A nanobody against the circadian clock protein KaiB

The surface this nanobody covers on KaiB, from a Chitinophagaceae bacterium, is a helical face that runs from greasy side chains to charged ones, together with the neighbouring strand and loop residues.

Target sequence: MKKKDSDSSSSPVPPPGSARLVLKLYITGSSLNSMRSISNLREICEEHFPGRYSLQVIDVYQQPEVASKEQIVALPLLIKKSPGAERRLIGDMSDRAKVLHVLST

Starting nanobody: EVQLVESGGGLVQPGGSLRLSCAASGFDFEYFFMSWVRQAPGKGLEWVSYISPSGSIINYADSVKGRFTISRDNSKNTLYLQMNSLRAEDTASYYCAREDIVNNYKYVWGQGTLVTVSS

Here is the predicted structure of the unmutated complex.
Amino acid sequence: MKKKDSDSSSSPVPPPGSARLVLKLYITGSSLNSMRSISNLREICEEHFPGRYSLQVIDVYQQPEVASKEQIVALPLLIKKSPGAERRLIGDMSDRAKVLHVLST
Amino acid sequence: EVQLVESGGGLVQPGGSLRLSCAASGFDFEYFFMSWVRQAPGKGLEWVSYISPSGSIINYADSVKGRFTISRDNSKNTLYLQMNSLRAEDTASYYCAREDIVNNYKYVWGQGTLVTVSS
């Protein structure tokens, strides 16, 4: 679980069966599109799903073996692993409505 | 080389105000969440506040809500903390921190600036 940044107050335990978003974002080093995708996705997630998502950012240049397992053909790539069906979105995550659609379905 | 340099600390009376600055260099500041963290003498680290890259998302620790304001100027690569209504318990070294979430990572820290609230 991602560490809270802002206070020590705790929320009630979520009900059984509550789902949190499990997200992976694949990037290429410090390229402009990679940095934009991280910034855009993190802001969207903090605005709409505070404390209710898990985001792993993976630099393909540092971990090339994971890219082959996901059959990555273009980067940056967002993959929503759960809840629900796996969804993918390529690009810098600048289209907020499109990103939110992917995260909500 | 990534650098974070805090300034603006000093001695102030209770009820007073200070504005801290953090000058960032060596990275594209506008793309990173930034935080203020403090450490009172002999105590552990306490998160004070964070701000998103665009400035649209801001959070504060309960202990400073309503008294402190975090802000950033991405054109100047600078993070700020306006501290009002200062109390003795706000005495601490204040650190600017950059979040790095690639590969489950550590924060990058500045050197800190000392704030002393004392009569």

Residues are numbered sequentially along each chain, not by an antibody scheme. At the start, the binder's CDR1 lies along the target's helical face from L32 to E46, CDR2 meets the target's acidic E43, E46 and E47, and CDR3 reaches from its R42 across to V57 and Q62. Every structure and binding outcome here is a computational prediction, not a measurement. Each candidate is made by changing the incumbent, the best binder so far, and is compared with it.

1. Q: How does D28N, in CDR1, affect complex formation with the target?
A: It is predicted to leave complex formation about the same, so the incumbent stays. The binder's D28 rests against the target's M35, and N28 does too, although the pose shifts. Aspartate and asparagine are close in size, and methionine offers no charge to pair with, which may be why losing the negative charge matters little.

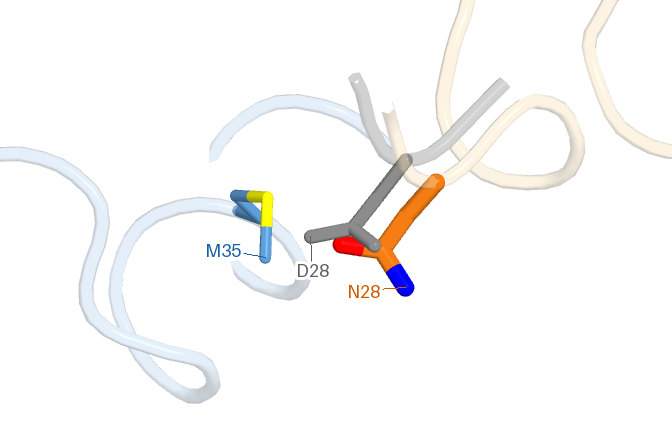
D28N beside the target's M35, with the old side chain in gray, the new one in orange and target residues in blue. These views use one predicted model apiece and draw its polar contacts as dashes; the text follows the consensus of the predictions, so the two can differ.

2. Q: If you try Y105P in CDR3, what outcome would you anticipate?
A: A predicted improvement, and this candidate becomes the incumbent. Neither tyrosine nor proline here makes steady contact with the target. However, the pose shifts: the binder's V102 gains contact with the target's I27, and its N103 gains a hydrogen bond to the backbone of the target's D59. Proline restricts the backbone, so it may hold the loop in a shape that presents these neighbours better.

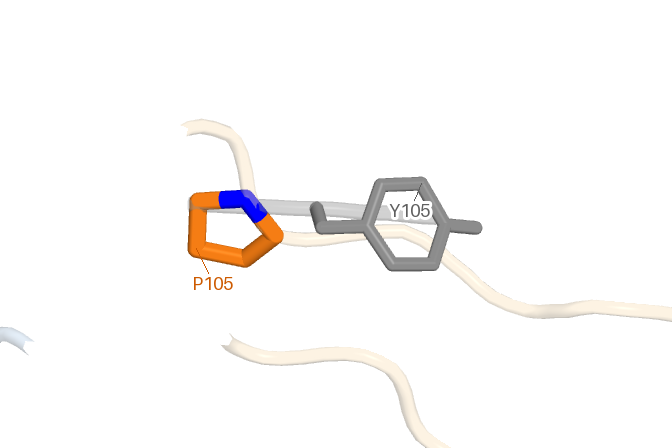
Y105P, with no target residue close enough to be drawn.

3. Q: What is the binding verdict on D100E, in CDR3?
A: Unfavorable: predicted binding is weaker, and the change is dropped. Neither acid touches the target steadily, so direct contacts do not explain the result. The pose does shift, and the longer side chain may disturb the loop between the binder's E99 and I101, both of which meet the target.

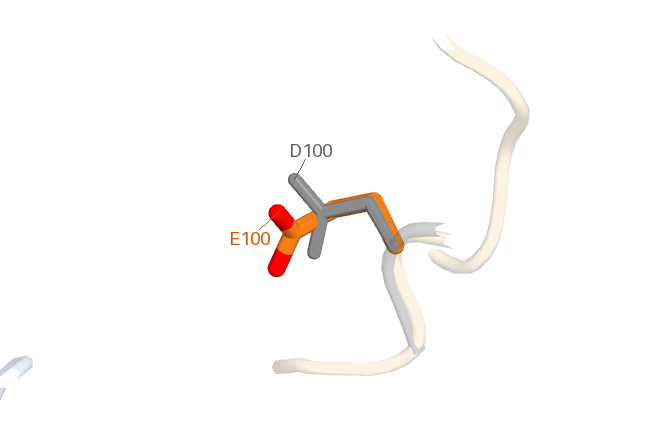
D100E, with the old binder laid onto the new pose and no target residue near enough to draw.

4. Q: Would I101T, in CDR3, be a gain or a loss for binding?
A: A large predicted loss, so I101 stays. The isoleucine nestles against the target's I38, R42 and V57, whereas the threonine candidate has no reliably modelled pose. Threonine is also branched, but it is smaller and carries a hydroxyl, so it probably covers this largely hydrophobic patch poorly.

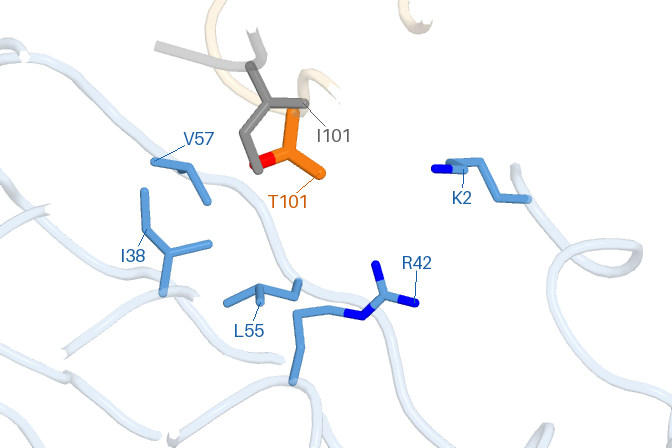
I101T with the target's I38, R42, L55 and V57.

5. Q: True or false: with V102Y in CDR3, the binder no longer binds as well as the incumbent?
A: True; it is predicted to bind far less well, and V102 stays. The valine leans on the target's I27. With tyrosine, the binder cannot be placed with confidence. A compact hydrophobic side chain seems to suit this spot, and a long ring with a polar tip may not fit.

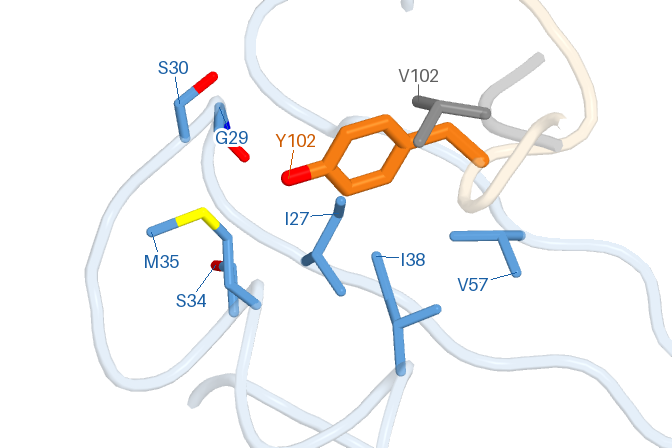
V102Y laid onto the earlier design's pose, with target residues including I27, M35, I38 and V57.

6. Q: What does Y31A, in CDR1, do to complex formation?
A: Complex formation is predicted to be strongly disfavored, and the change is dropped. The binder's Y31 spreads across the target's L32, M35, R36 and S39, while the alanine candidate yields no dependable pose. A lone methyl group presumably cannot replace a ring that spans successive turns of helix.

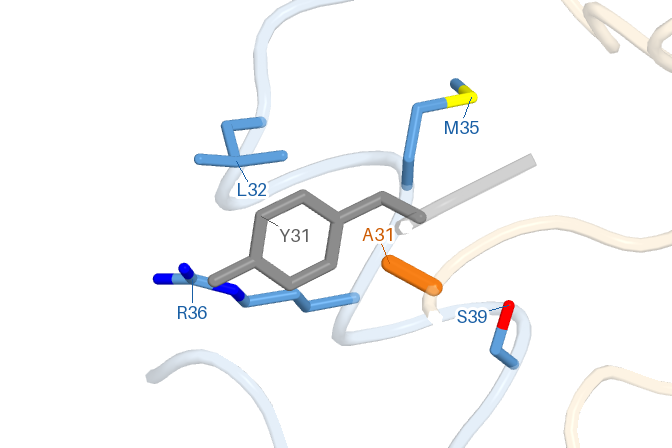
Y31A with the target's L32, M35, R36 and S39.

7. Q: If you try F33Y in CDR1, what would you expect for binding?
A: A steep predicted decline, so F33 stays. The phenylalanine lies against the target's R42, E43 and E46, and with tyrosine the binding mode becomes uncertain. These neighbours are charged, but their side chains have carbon stems that a ring can rest on. The added hydroxyl may lack room, or be buried without a well-placed partner.

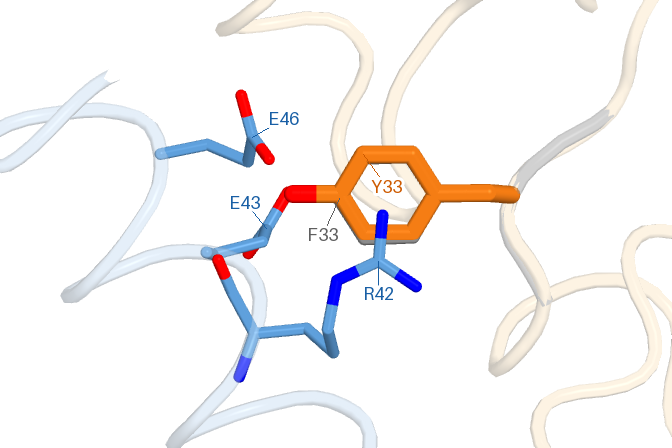
F33Y laid onto the earlier design's pose, with the target's R42, E43 and E46.

8. Q: What is the verdict on Y31Q, in CDR1?
A: Unfavorable: modelled binding is much weaker, and the incumbent stands. No trustworthy arrangement emerges to replace the tyrosine's contacts with the target's L32, M35, R36 and S39. Glutamine has more reach than alanine and can form hydrogen bonds, so its similar outcome suggests that the broad aromatic face is what counts.

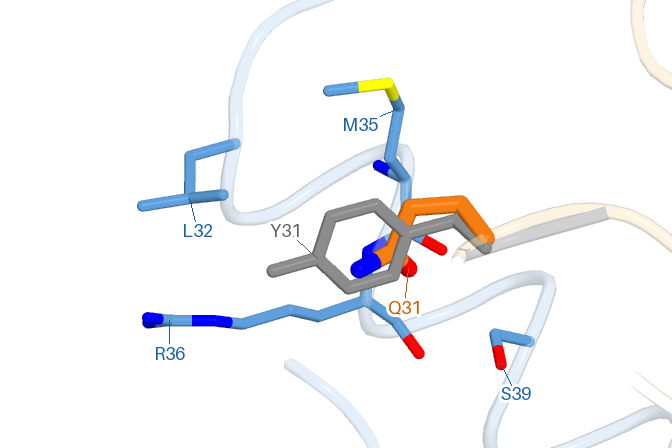
Y31Q laid onto the earlier design's pose, with the target's L32, M35, R36 and S39.

9. Q: Would I57H, in CDR2, be a gain or a loss?
A: A predicted loss, and the change is dropped. The binder's I57 touches the target's E46 and E47; histidine keeps only E46, and the pose shifts. Histidine might seem a natural partner for acids, but it is usually uncharged at neutral pH, and its ring may fit their stems less well than a branched aliphatic group.

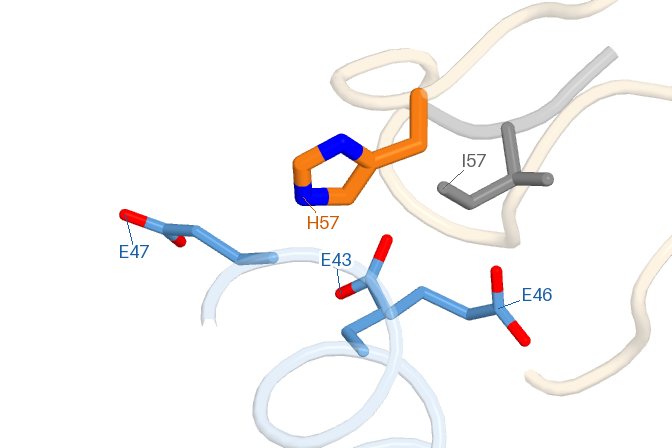
I57H with the target's E43, E46 and E47.

10. Q: True or false: with S54H in CDR2 and N103T in CDR3, the binder falls behind the incumbent?
A: True, and by a wide predicted margin, so neither change is kept. The binder's S54 hydrogen-bonds to the target's E43 through both side chain and backbone. Its N103 pairs backbone to backbone with the target's V57, and also bonds to the D59 backbone, Q62 and Q63. The candidate has no convincing pose. Histidine may crowd one site and threonine may fall short at the other, but their effects cannot be separated.

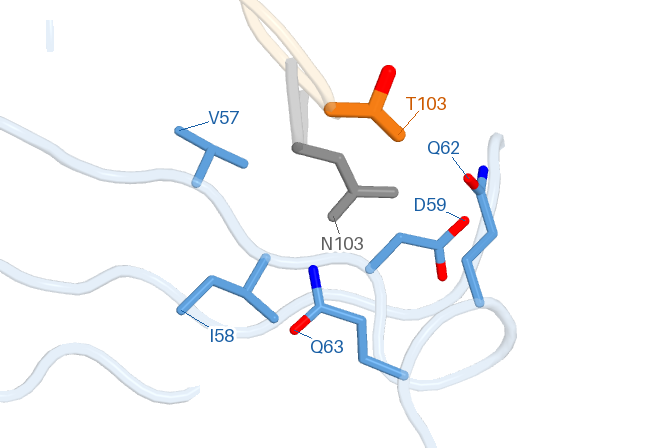
N103T laid onto the earlier design's pose, with the target's V57, I58, D59, Q62 and Q63.

11. Q: How does N103K, in CDR3, affect complex formation?
A: It is predicted to be strongly disfavored, and N103 stays. With lysine the complex cannot be modelled confidently, despite the target's acidic D59 nearby. Asparagine bonds to that residue's backbone and to the target's Q62 and Q63. Its short amide can both donate and accept hydrogen bonds, which a long, donor-only lysine side chain probably cannot imitate.

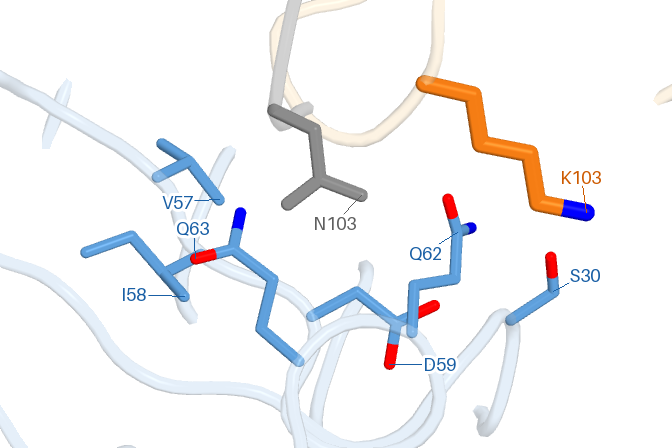
N103K laid onto the earlier design's pose, with target residues including V57, D59, Q62 and Q63.

12. Q: If you try I57V in CDR2, what outcome would you anticipate?
A: A predicted improvement, making this candidate the incumbent. The binder's new valine touches the target's E46 and E47 just as isoleucine does, so the contacts alone do not explain the gain. Taken with the histidine result, it suggests that a small, branched side chain sits most comfortably here.

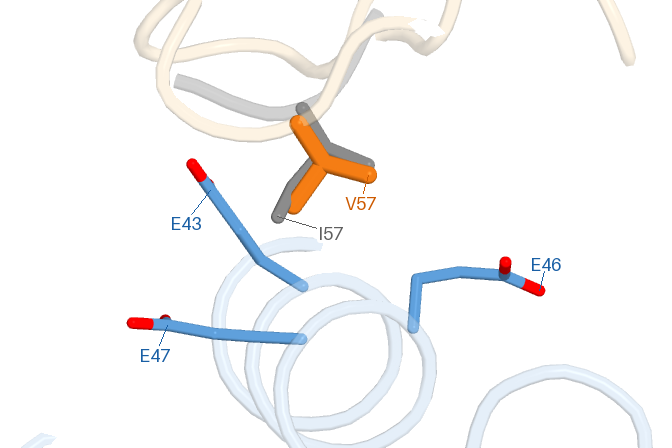
I57V with the target's E43, E46 and E47.

13. Q: What is the verdict on Y31R in CDR1 together with Y50I in CDR2?
A: Unfavorable: predicted binding is far weaker, and both changes are dropped. R31 only grazes the target's M35, where tyrosine covers L32, M35, R36 and S39. I50 cannot make the tyrosine's hydrogen bond to the target's E46, and merely brushes R42 and E46. The binder's N59 picks up a bond to E46, but its D28 leaves the target's M35 and its S52 loses a bond to the target's E43. Both sites deteriorate, so neither change can take the blame alone.

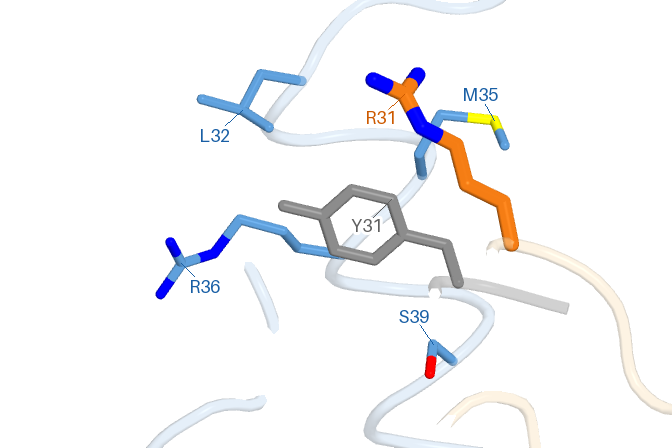
Y31R with the target's L32, M35, R36 and S39.

14. Q: Would V102S, in CDR3, be a gain or a loss?
A: A large predicted loss, so V102 stays. Valine gives the target's I27 a hydrophobic partner, whereas serine leaves the binder's placement in doubt. Since small, polar serine and bulky tyrosine both fare badly, the site appears to need nonpolar character at a modest size.

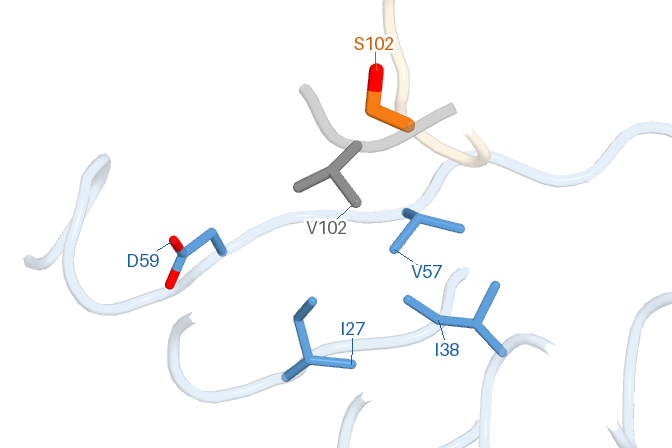
V102S laid onto the earlier design's pose, with the target's I27, I38, V57 and D59.

15. Q: True or false: with F29L and Y31F, both in CDR1, the binder no longer matches the incumbent's binding strength?
A: It is predicted to bind better, so false if you expected a drop, and both changes are carried forward. Position 29 has no steady target contact before or after. F31 keeps the tyrosine's contacts with the target's L32, M35, R36 and S39, suggesting that the hydroxyl is dispensable. The binder's F32 now meets the target's M35 as D28 leaves it, and its S56 gains a hydrogen bond to the target's E47. Either change, or both, could be responsible.

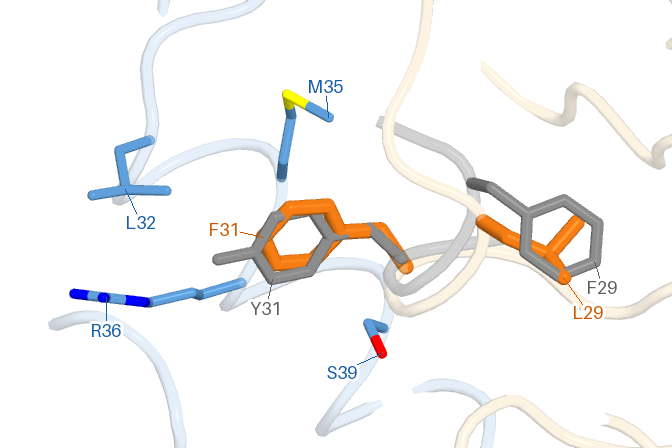
Y31F and F29L with the target's L32, M35, R36 and S39.

16. Q: What does F32N, in CDR1, do to complex formation?
A: It is predicted to be disfavored, and F32 stays. The phenylalanine rests on the target's M35, while asparagine makes no steady contact. The binder's I101 gains contact with the target's R42, apparently without compensating. Methionine pairs well with aromatic rings, and a short polar amide is probably a poor substitute.

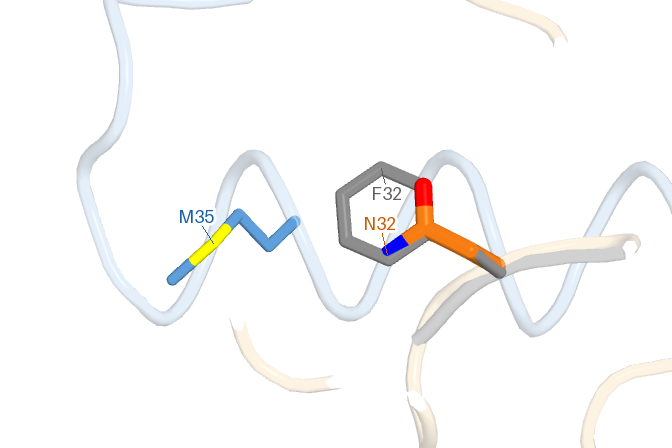
F32N beside the target's M35.

17. Q: If you try F31I in CDR1, what would you expect for binding?
A: A sharp predicted decline, so F31 stays. Isoleucine still touches the target's M35 and makes a backbone hydrogen bond to S39, but it loses L32 and R36. The pose shifts, and over in CDR3 the binder's N103 loses its bonds to the target's D59 backbone and Q63. Hydrophobicity alone seems insufficient: the flat ring may help seat the whole binder.

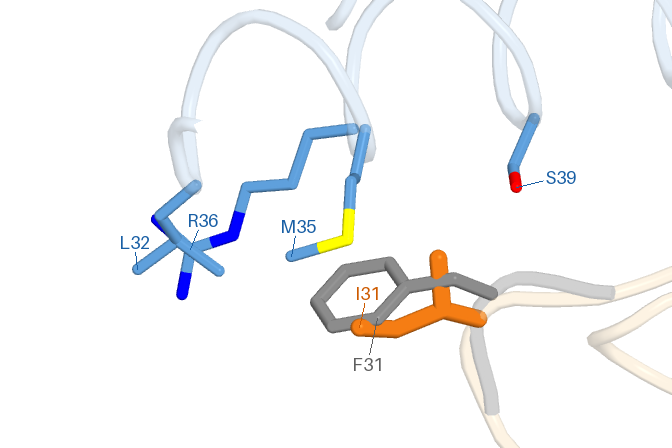
F31I with the target's L32, M35, R36 and S39.

The best design overall is candidate 15, carrying F29L, Y31F, I57V and Y105P. Its interface is modelled with confidence, and it is predicted to bind far better than the starting nanobody.

Final nanobody: EVQLVESGGGLVQPGGSLRLSCAASGFDLEFFFMSWVRQAPGKGLEWVSYISPSGSVINYADSVKGRFTISRDNSKNTLYLQMNSLRAEDTASYYCAREDIVNNPKYVWGQGTLVTVSS

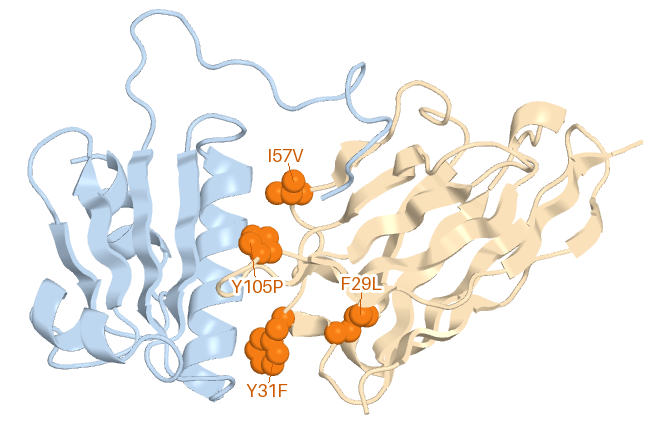
The whole final complex, with the target in pale blue, the binder in pale orange and the side chains that differ from the start as orange spheres.

What does this target want from a binder? Along its helical face, the predictions favor aromatic rings: binder position 31 over the target's L32, M35, R36 and S39, F32 against its M35, and F33 against its R42, E43 and E46. Phenylalanine or tyrosine serves at 31, but 33 prefers the ring without a hydroxyl.

At the target's acidic E43, E46 and E47, the favored design offers hydrogen bonds from the binder's Y50, S52, S54 and S56, none tested singly, with a compact valine at binder position 57. The binder's E99, also untested, forms a salt bridge with the target's R42.

In CDR3, the predictions favor aliphatic I101 against the target's I38 and V57, and V102 against its I27. Asparagine at 103 ties the loop to the target's V57, D59, Q62 and Q63. The binder's D100 and P105 are favored too, probably for loop shape, as neither makes steady contact.

In the binder, the predictions argue against removing the ring at 31 or 32, making 101 or 102 polar, enlarging 100 or 102, and placing histidine at 57 or lysine at 103 simply because a target acid lies nearby.